Engineer: The target is a SpoIIAA-like protein from Alphaproteobacteria, and the sequence shown may be only one domain of it. The binder is a nanobody, and both chains are numbered sequentially from the first residue shown.
Target sequence: MTFTVTHDPANFAACLTHVGPVDAEEILASRQELREVAVSRSVRGVLINISDATITAEPVQIIDNVQGLVDELAPGTKLAFVSKAADQETVSMIVATVAHSSGRKVGQFHELEKALGWIRLDWDAAVAAGFVPIAN
Starting nanobody: QVQLVESGGGLVQPGGSLRLSCAASGSISDMFFVGWYRQAPGEQRESVASMFNNGSTNYADSVKGRFTISRDNAKNTVALQMNSLKPEDTAVYYCHAFEAQRGRNGHYWGQGTQVTVSS

Predicted complex (target, then binder):
Amino acid sequence: MTFTVTHDPANFAACLTHVGPVDAEEILASRQELREVAVSRSVRGVLINISDATITAEPVQIIDNVQGLVDELAPGTKLAFVSKAADQETVSMIVATVAHSSGRKVGQFHELEKALGWIRLDWDAAVAAGFVPIAN
Amino acid sequence: QVQLVESGGGLVQPGGSLRLSCAASGSISDMFFVGWYRQAPGEQRESVASMFNNGSTNYADSVKGRFTISRDNAKNTVALQMNSLKPEDTAVYYCHAFEAQRGRNGHYWGQGTQVTVSS
């Protein structure tokens, strides 16, 4: 396994980090663990960091994983994705489209600290601190 | 509800070509993702080719350079041009679409069309 799930109580977040190649079996397993932590710790947001990952799952598998994630999280739970700008365009497009069409509060970021701040803060405070998602 | 209907399958010799077409009853322009899958008897269904609404495509390694997916929003169709066909391309081919609309996210599948590549 090339993923870790942690609880970040200071940011009210469950955090998933993927490293290296990520196939469909791994994204299913990591989603299950992320959900368990998010529910048991009553987090305000979940963060998925794929900056050091290469997603090898097929597009429909990625679509289904994002759809499942947004369906499984409590209403009002924020969803943040952290990725590199150049390498993750297809995944970023899937995340933006599926999460937005599902009505979930979703943010995409290139920097971990901005994602954590966005999860932690109300919108006005996040804007004042510069913790806003990348425009899509 | 969107219905997908495939056509263009048939029997062809190795090295030949076929063009599959998929007609949609709803607007194909509302589909975030369209594609073609295939399934041979006793095997799992596998992705062959796909296209996002921005035109980005993805192909299985086994068909790269031989197959081309296209979308015609005006005709409301998705096509798969299959060239240099091989016996291992023999399968039922299914049209697929994923709609990403508020309250209506979901997959649509056709009933399939048989492609047989044999001498």
What does the binding site look like, and how does the starting design sit on it?

Analyst: The site is mostly helical. Target residues P59, V60, I63, M93, I94 and V98 give it a greasy surface, while D64, Q67, T90, T97, S101 and S102 add polar groups, and E58 sits in a neighbouring loop. The starting nanobody covers the greasy part with F32 and F33 from CDR1, F52 from CDR2 and F98 from CDR3. Also in CDR3, N105 hydrogen-bonds to the target's Q67, S101 and S102, and H107 to its D64. Everything here, structures and binding effects alike, is computed; none of it has been measured.

Engineer: Start with CDR3. Is G103S predicted to raise, lower or preserve binding to the target?

Analyst: It is predicted to lower it, so the starting design remains the running best. Residue 103 has only a marginal contact with the target's S101, whether it is G or S. The change shows up nearby, where N105 loses its hydrogen bond to the target's S102. Perhaps the added side chain disturbs the loop, though that is an inference.

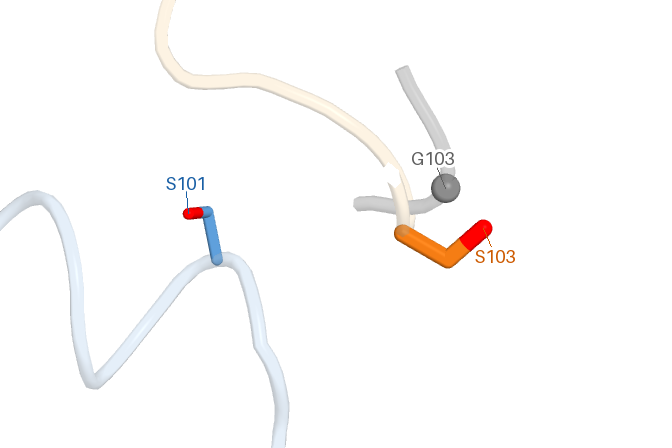
Close-up of G103S, with the old side chain in gray, the new one in orange and the target's S101 in blue. In every panel, a dashed line is a polar contact in that particular model; some don't hold up in repeat predictions, and the text doesn't count them.

Engineer: Now CDR2. Which better describes the F52R variant in the predictions: a stronger binder than the running best, or a weaker one?

Analyst: A much weaker one by prediction, and it is not carried forward. F52 lies against P59, T90, M93 and I94 of the target. The model finds no trustworthy placement for R52, so its contacts are unknown. A likely reason for the drop is that a positive charge is poorly suited to a largely nonpolar surface.

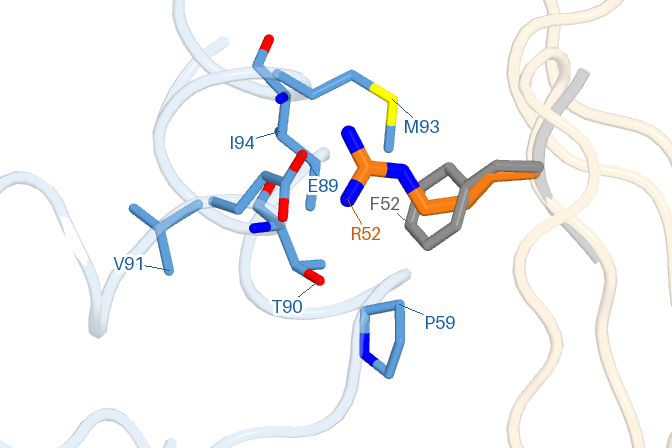
Close-up of F52R, laid onto the earlier design's pose, with target residues including P59, T90, M93 and I94.

Engineer: Keep F52R and add F98L in CDR3. True or false: this variant is predicted to bind the target less tightly than the running best does.

Analyst: True, it is predicted to bind far less tightly, and the starting design stays in place. F98 rests on the target's I63 and V98, but neither L98 nor R52 is placed reliably here. F52R alone already brings a large predicted loss, so the charge probably matters again. What F98L contributes can't be separated out.

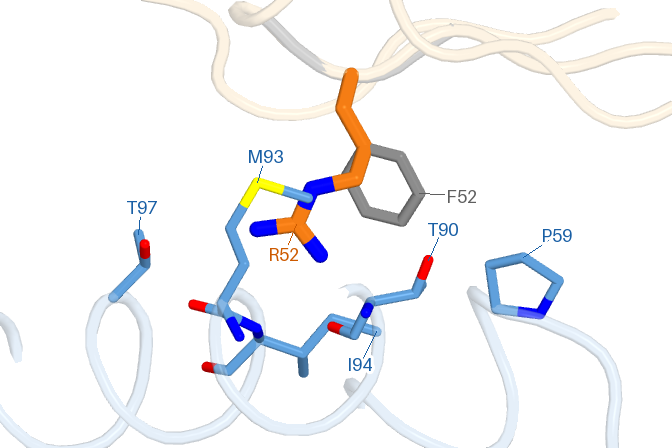
Close-up of F52R in the double variant, laid onto the earlier design's pose, with target residues including P59, T90, M93 and I94.

Engineer: Back to CDR1 on the starting design. With F33L, would the binder be expected to hold the target more firmly?

Analyst: Yes, more firmly by prediction, and F33L becomes the running best. F33 touches the target's P59, V60 and I63, whereas L33 keeps only I63. The contacts therefore don't explain the gain. L is still nonpolar but smaller than F, so it may relieve crowding, which is only an inference.

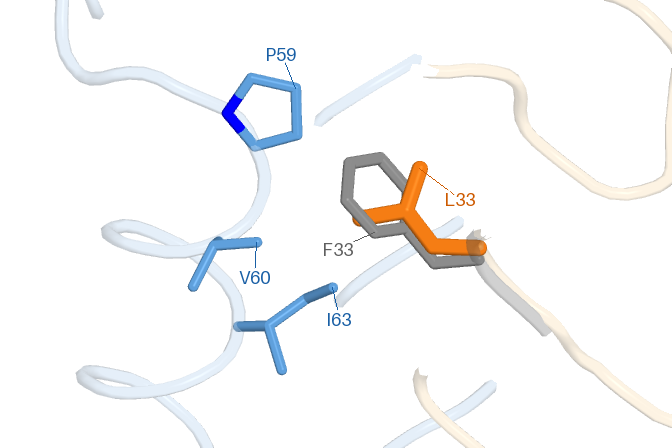
Close-up of F33L, with the target's P59, V60 and I63.

Engineer: On that background, does N58Y in CDR2 raise, lower or preserve predicted binding?

Analyst: It roughly preserves it, so the F33L design is kept. N58 sits against the target's P59, and Y58 reaches both P59 and the target's own residue 58, E58. The binder's Y37 also gains a hydrogen bond to E58, and H107 gains contact with V60. The added contacts look favorable, yet they bring no clear predicted benefit, and the model doesn't show why.

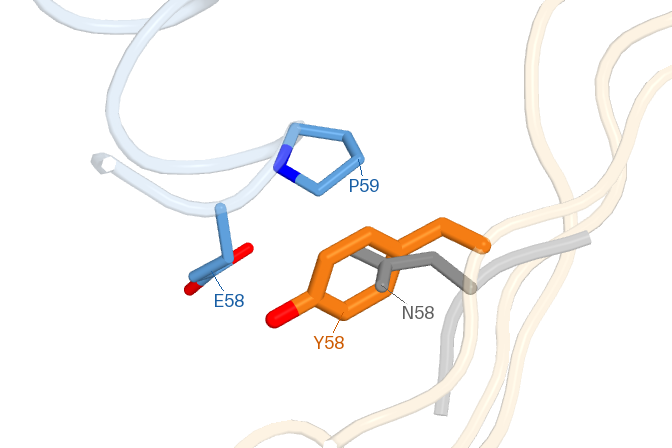
Close-up of N58Y, with the target's E58 and P59.

Engineer: Take F32L in CDR1 together with G103S in CDR3. Is this variant a stronger predicted binder than the running best, or a weaker one?

Analyst: A much weaker one in the predictions, so neither replacement is carried forward. L32 touches the same target residues as F32 did: I63, M93, I94 and T97. At position 103, a backbone-to-backbone hydrogen bond with the target's S101 disappears, which may be part of the cost. The binder's A100 gains contact with T97 and V98, but that evidently doesn't compensate. This pair alone can't divide the blame.

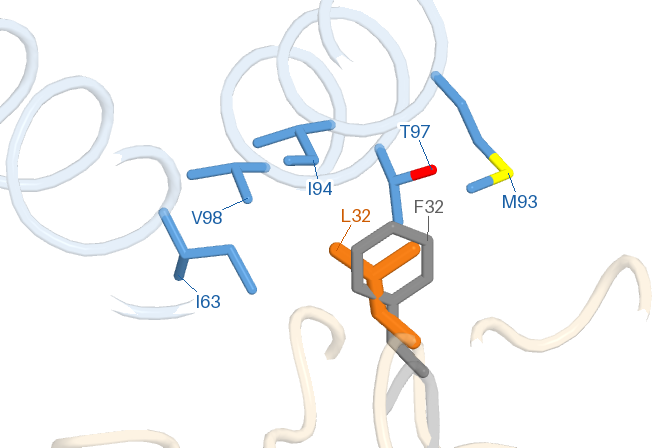
Close-up of F32L in the double variant, with target residues including I63, M93, I94 and T97.

Engineer: Then take F32L by itself. True or false: it is predicted to bind the target less tightly than the running best does.

Analyst: True, it is predicted to bind less tightly, though the loss is smaller than with G103S added. The F33L design stays. L32 holds on to the target's I63 and T97 but gives up M93 and I94, while L33 gains P59. On this background, the smaller side chain may simply cover too little of the greasy patch.

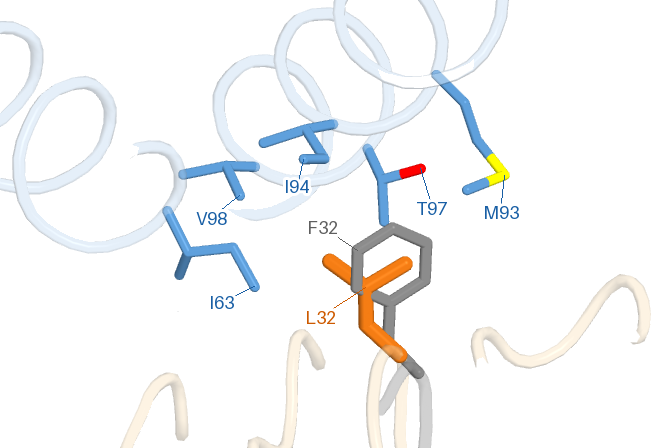
Close-up of F32L, with target residues including I63, M93, I94 and T97.

Engineer: Return to position 52, this time with F52L. Would the binder be expected to hold on more firmly?

Analyst: No, about as firmly as before by prediction, and the running best is unchanged. L52 keeps the target's M93 and I94 but leaves P59 and T90, while L33 picks up V60. One reading is that a nonpolar side chain still suits this spot even when it isn't aromatic.

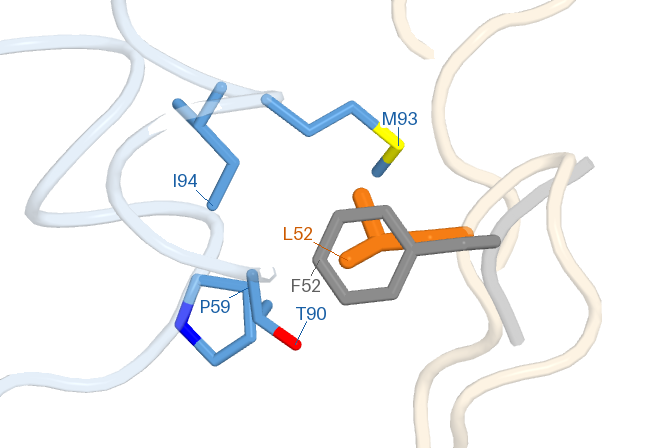
Close-up of F52L, with the target's P59, T90, M93 and I94.

Engineer: What about F52V with S56Y, both in CDR2? Does the pair raise, lower or preserve predicted binding?

Analyst: It raises it, and the running best now carries F33L, F52V and S56Y. V52 keeps only P59 of the four target residues F52 met. S56 has no lasting contact, but Y56 lies against P59 and T90, so its larger aromatic ring may take over some of the lost coverage. Elsewhere in the binder, S47 gains a hydrogen bond to the target's E58 and N54 gains one to T90. Credit belongs to the pair, since neither replacement is isolated.

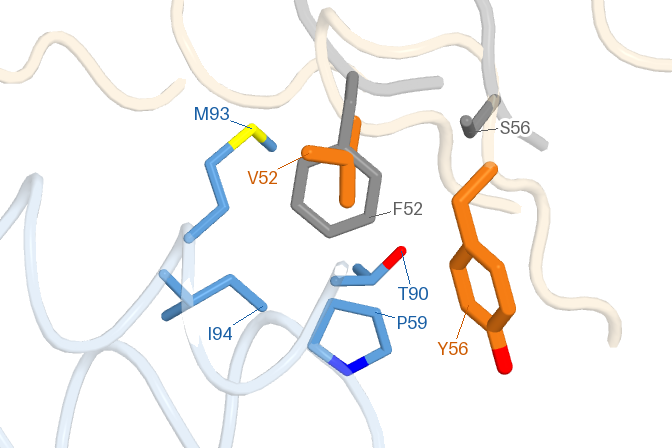
Close-up of F52V and S56Y, with the target's P59, T90, M93 and I94.

Engineer: Next is N53I, also in CDR2. Is the variant a stronger predicted binder than the running best, or a weaker one?

Analyst: Neither; the two are predicted to bind about equally, and N53 is retained. Both N53 and I53 only graze the target's M93. Farther off, N105 loses its hydrogen bond to Q67, while L33 gains V60, V52 gains T90 and F98 gains Q67. Those shifts may cancel out, but the contacts can't prove it.

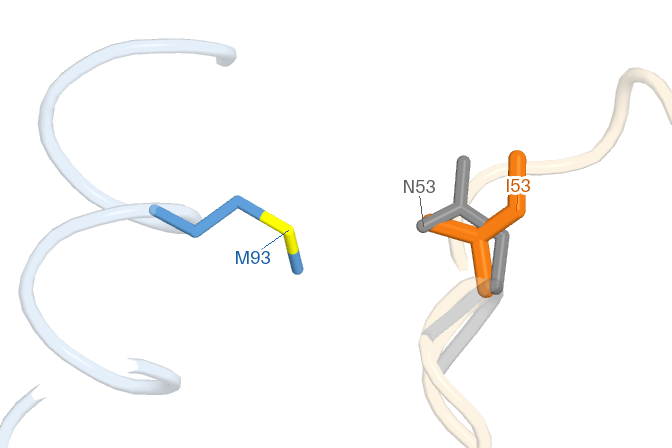
Close-up of N53I, with the target's M93.

Engineer: Now N105T in CDR3. True or false: this variant is predicted to bind the target less tightly than the running best does.

Analyst: True, it is predicted to bind less tightly, so N105 stays. N105 hydrogen-bonds to the target's Q67, S101 and S102. T105 has only slight contact with Q67 and S101, and those hydrogen bonds are gone. T is polar too, but it is smaller and lacks the amide group of N, which plausibly explains the loss. Small rearrangements of L33 and F98 don't make up for it.

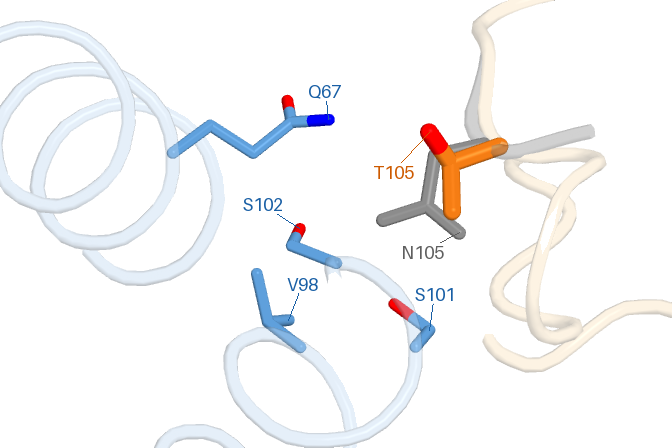
Close-up of N105T, with the target's Q67, V98, S101 and S102.

Engineer: Combine L33Y in CDR1 with F98E in CDR3. Would the binder be expected to hold the target more firmly?

Analyst: No, far less firmly in the predictions, and both replacements are dropped. L33 rests on the target's P59 and I63, and F98 also covers I63. The model places neither Y33 nor E98 with confidence. A negative charge near nonpolar I63 is a plausible problem, but the share due to L33Y is unknown.

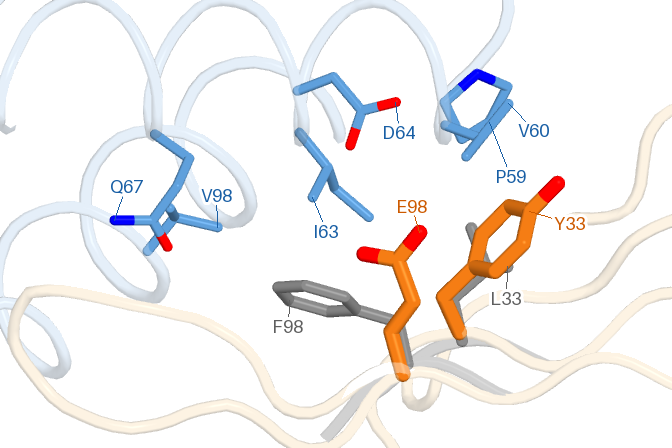
Close-up of L33Y and F98E, laid onto the earlier design's pose, with target residues including P59, V60, I63 and V98.

Engineer: F32L and N58Y have each been tried on an earlier background. Made together on the current one, do they raise, lower or preserve predicted binding?

Analyst: They raise it, and both join the running best. L32 keeps the target's I63, M93 and T97 but loses I94, which V52 now reaches along with T90. Y58 touches E58 as well as P59, and L33 gains V60. The neighbouring nonpolar contacts may offset the smaller side chain at 32. Earlier, F32L alone is predicted to hurt and N58Y alone to change little, so the gain may come from the pairing, from the new background or from both.

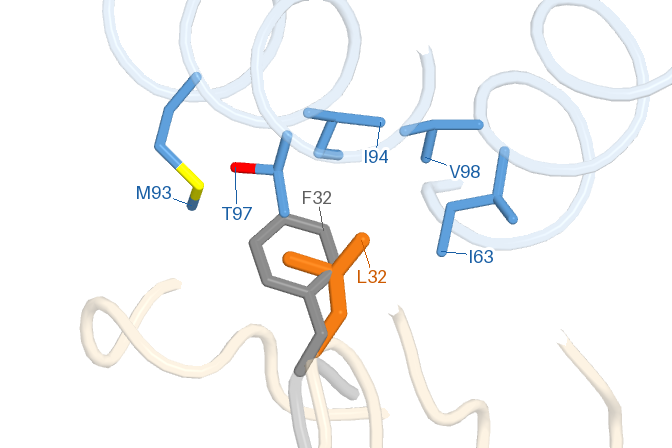
Close-up of F32L in the double variant, with target residues including I63, M93, I94 and T97.

Engineer: Try Y56H with Y58F, both in CDR2. Is the variant a stronger predicted binder than the running best, or a weaker one?

Analyst: Neither; predicted binding is about equal, and the two Y residues stay. H56 keeps the target's T90 but loses P59, while F58 still lies against E58 and P59. F lacks the hydroxyl of Y, so that group is probably not essential at binder position 58, although the paired changes could mask small opposing effects.

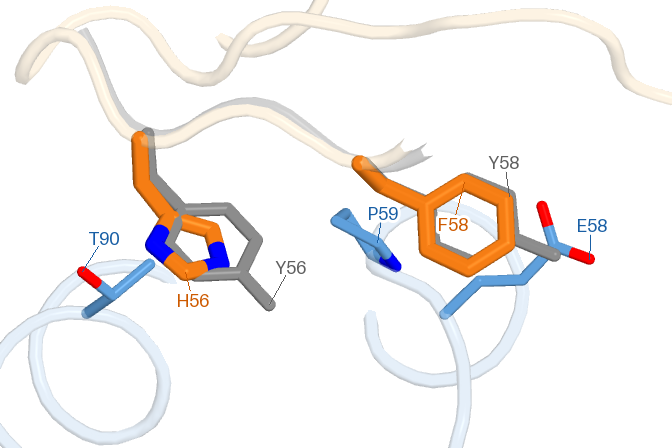
Close-up of Y56H and Y58F, with the target's E58, P59 and T90.

Engineer: Back in CDR1, take L32Q and L33E together. True or false: the variant is predicted to bind the target less tightly than the running best does.

Analyst: True, it is predicted to bind far less tightly, and neither replacement is kept. L32 covers the target's I63, M93 and T97, and L33 covers P59, V60 and I63. Neither Q32 nor E33 gets a reliable placement. Putting a polar and a negatively charged side chain against this greasy patch is the likely trouble, but the two effects can't be separated.

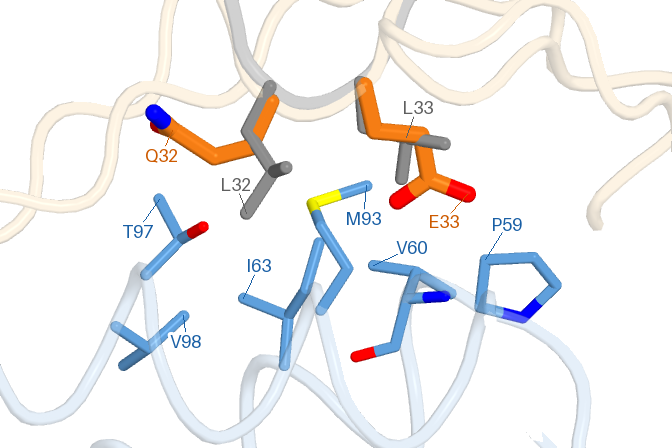
Close-up of L32Q and L33E, laid onto the earlier design's pose, with target residues including P59, V60, I63 and M93.

Engineer: Consider Y56T in CDR2. Would the binder be expected to hold the target more firmly?

Analyst: No, about as firmly as before by prediction, so Y56 remains. Y56 lies against the target's P59 and T90. T56 gives up P59 but stays beside T90 and hydrogen-bonds to it. That polar contact may make up for the smaller surface.

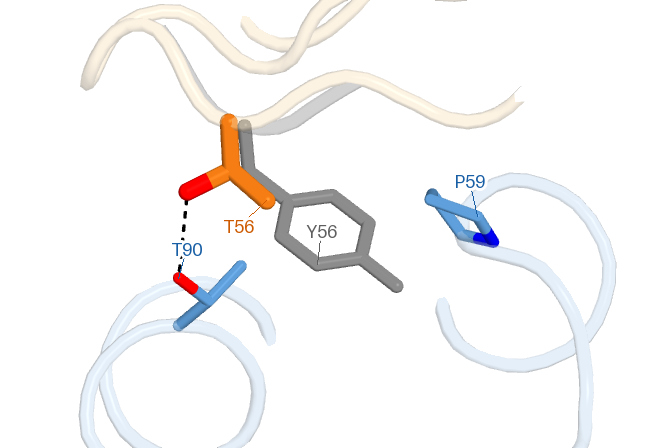
Close-up of Y56T, with the target's P59 and T90.

Engineer: Position 52 now holds V. Does V52F raise, lower or preserve predicted binding?

Analyst: It lowers it by a large margin, so V52 is kept. F52 adds M93 to the target residues V52 already meets: P59, T90 and I94. Yet S47 loses its hydrogen bond to E58, N54 loses its bond to T90, and L33 loses V60. The bulkier ring may be pushing those neighbours out of place. More contact at one position doesn't guarantee a better interface.

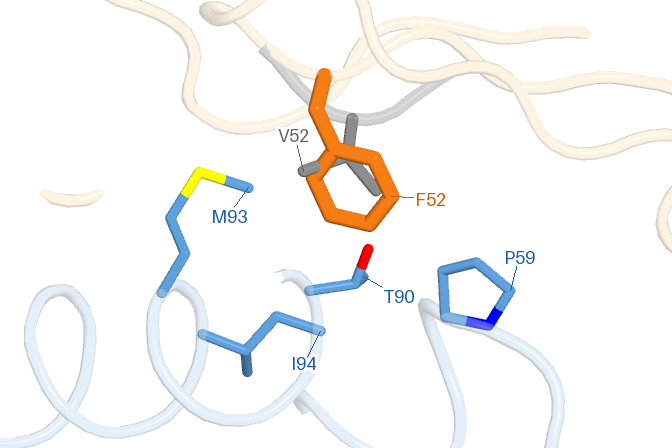
Close-up of V52F, with the target's P59, T90, M93 and I94.

Engineer: And Y58W in CDR2: a stronger predicted binder than the running best, or a weaker one?

Analyst: Neither; it is predicted to bind equivalently, and Y58 stays. W58 touches the same target residues as Y58, E58 and P59. Both side chains are large and aromatic, which probably explains why the swap matters so little.

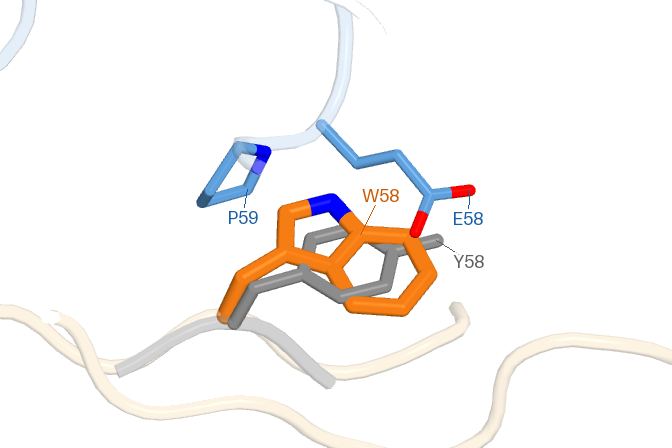
Close-up of Y58W, with the target's E58 and P59.

Engineer: Which design is the overall best?

Analyst: It is the one carrying F32L, F33L, F52V, S56Y and N58Y. It is predicted to bind far better than the starting nanobody, with a confidently modelled interface.
Final design: QVQLVESGGGLVQPGGSLRLSCAASGSISDMLLVGWYRQAPGEQRESVASMVNNGYTYYADSVKGRFTISRDNAKNTVALQMNSLKPEDTAVYYCHAFEAQRGRNGHYWGQGTQVTVSS

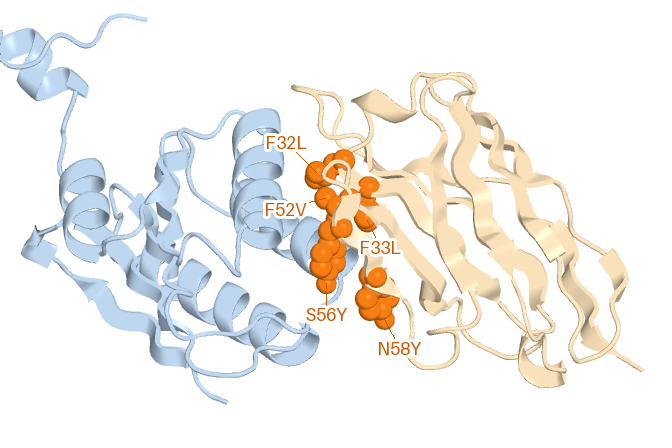
The whole final complex, with the target in pale blue, the binder in pale orange and the side chains that differ from the start as orange spheres.

Engineer: What, then, does this target want from a binder?

Analyst: The predictions favor compact, nonpolar side chains over the greasy helical surface. In the final design, L32, L33 and V52 do that work, with F98 on the target's I63. L33 has the clearest support, because F33L helps by itself. L32 depends on context: it is predicted to hurt on an earlier background and to help alongside Y58 on a later one. At 52, L does about as well as F early on, while F is much worse than V in the later design.

Around that core, polar contacts matter. N105 is worth keeping for its hydrogen bonds to Q67, S101 and S102, as the predicted loss with T suggests. S47 to E58, N54 to T90 and H107 to D64 also look useful, though none of those binder residues is itself replaced. Y, F and W all seem acceptable at 58, and 56 tolerates Y or T, with H acceptable at least beside F58.

What the predictions disfavor most clearly is a positive charge at 52. Polar or negatively charged side chains at 32, 33 and 98 also look risky, but those come only in pairs, so the blame stays shared. G103 is better left alone. The broader lesson is to judge a replacement by what its neighbours keep or lose as well as by its own contacts, and to retest it when the background changes.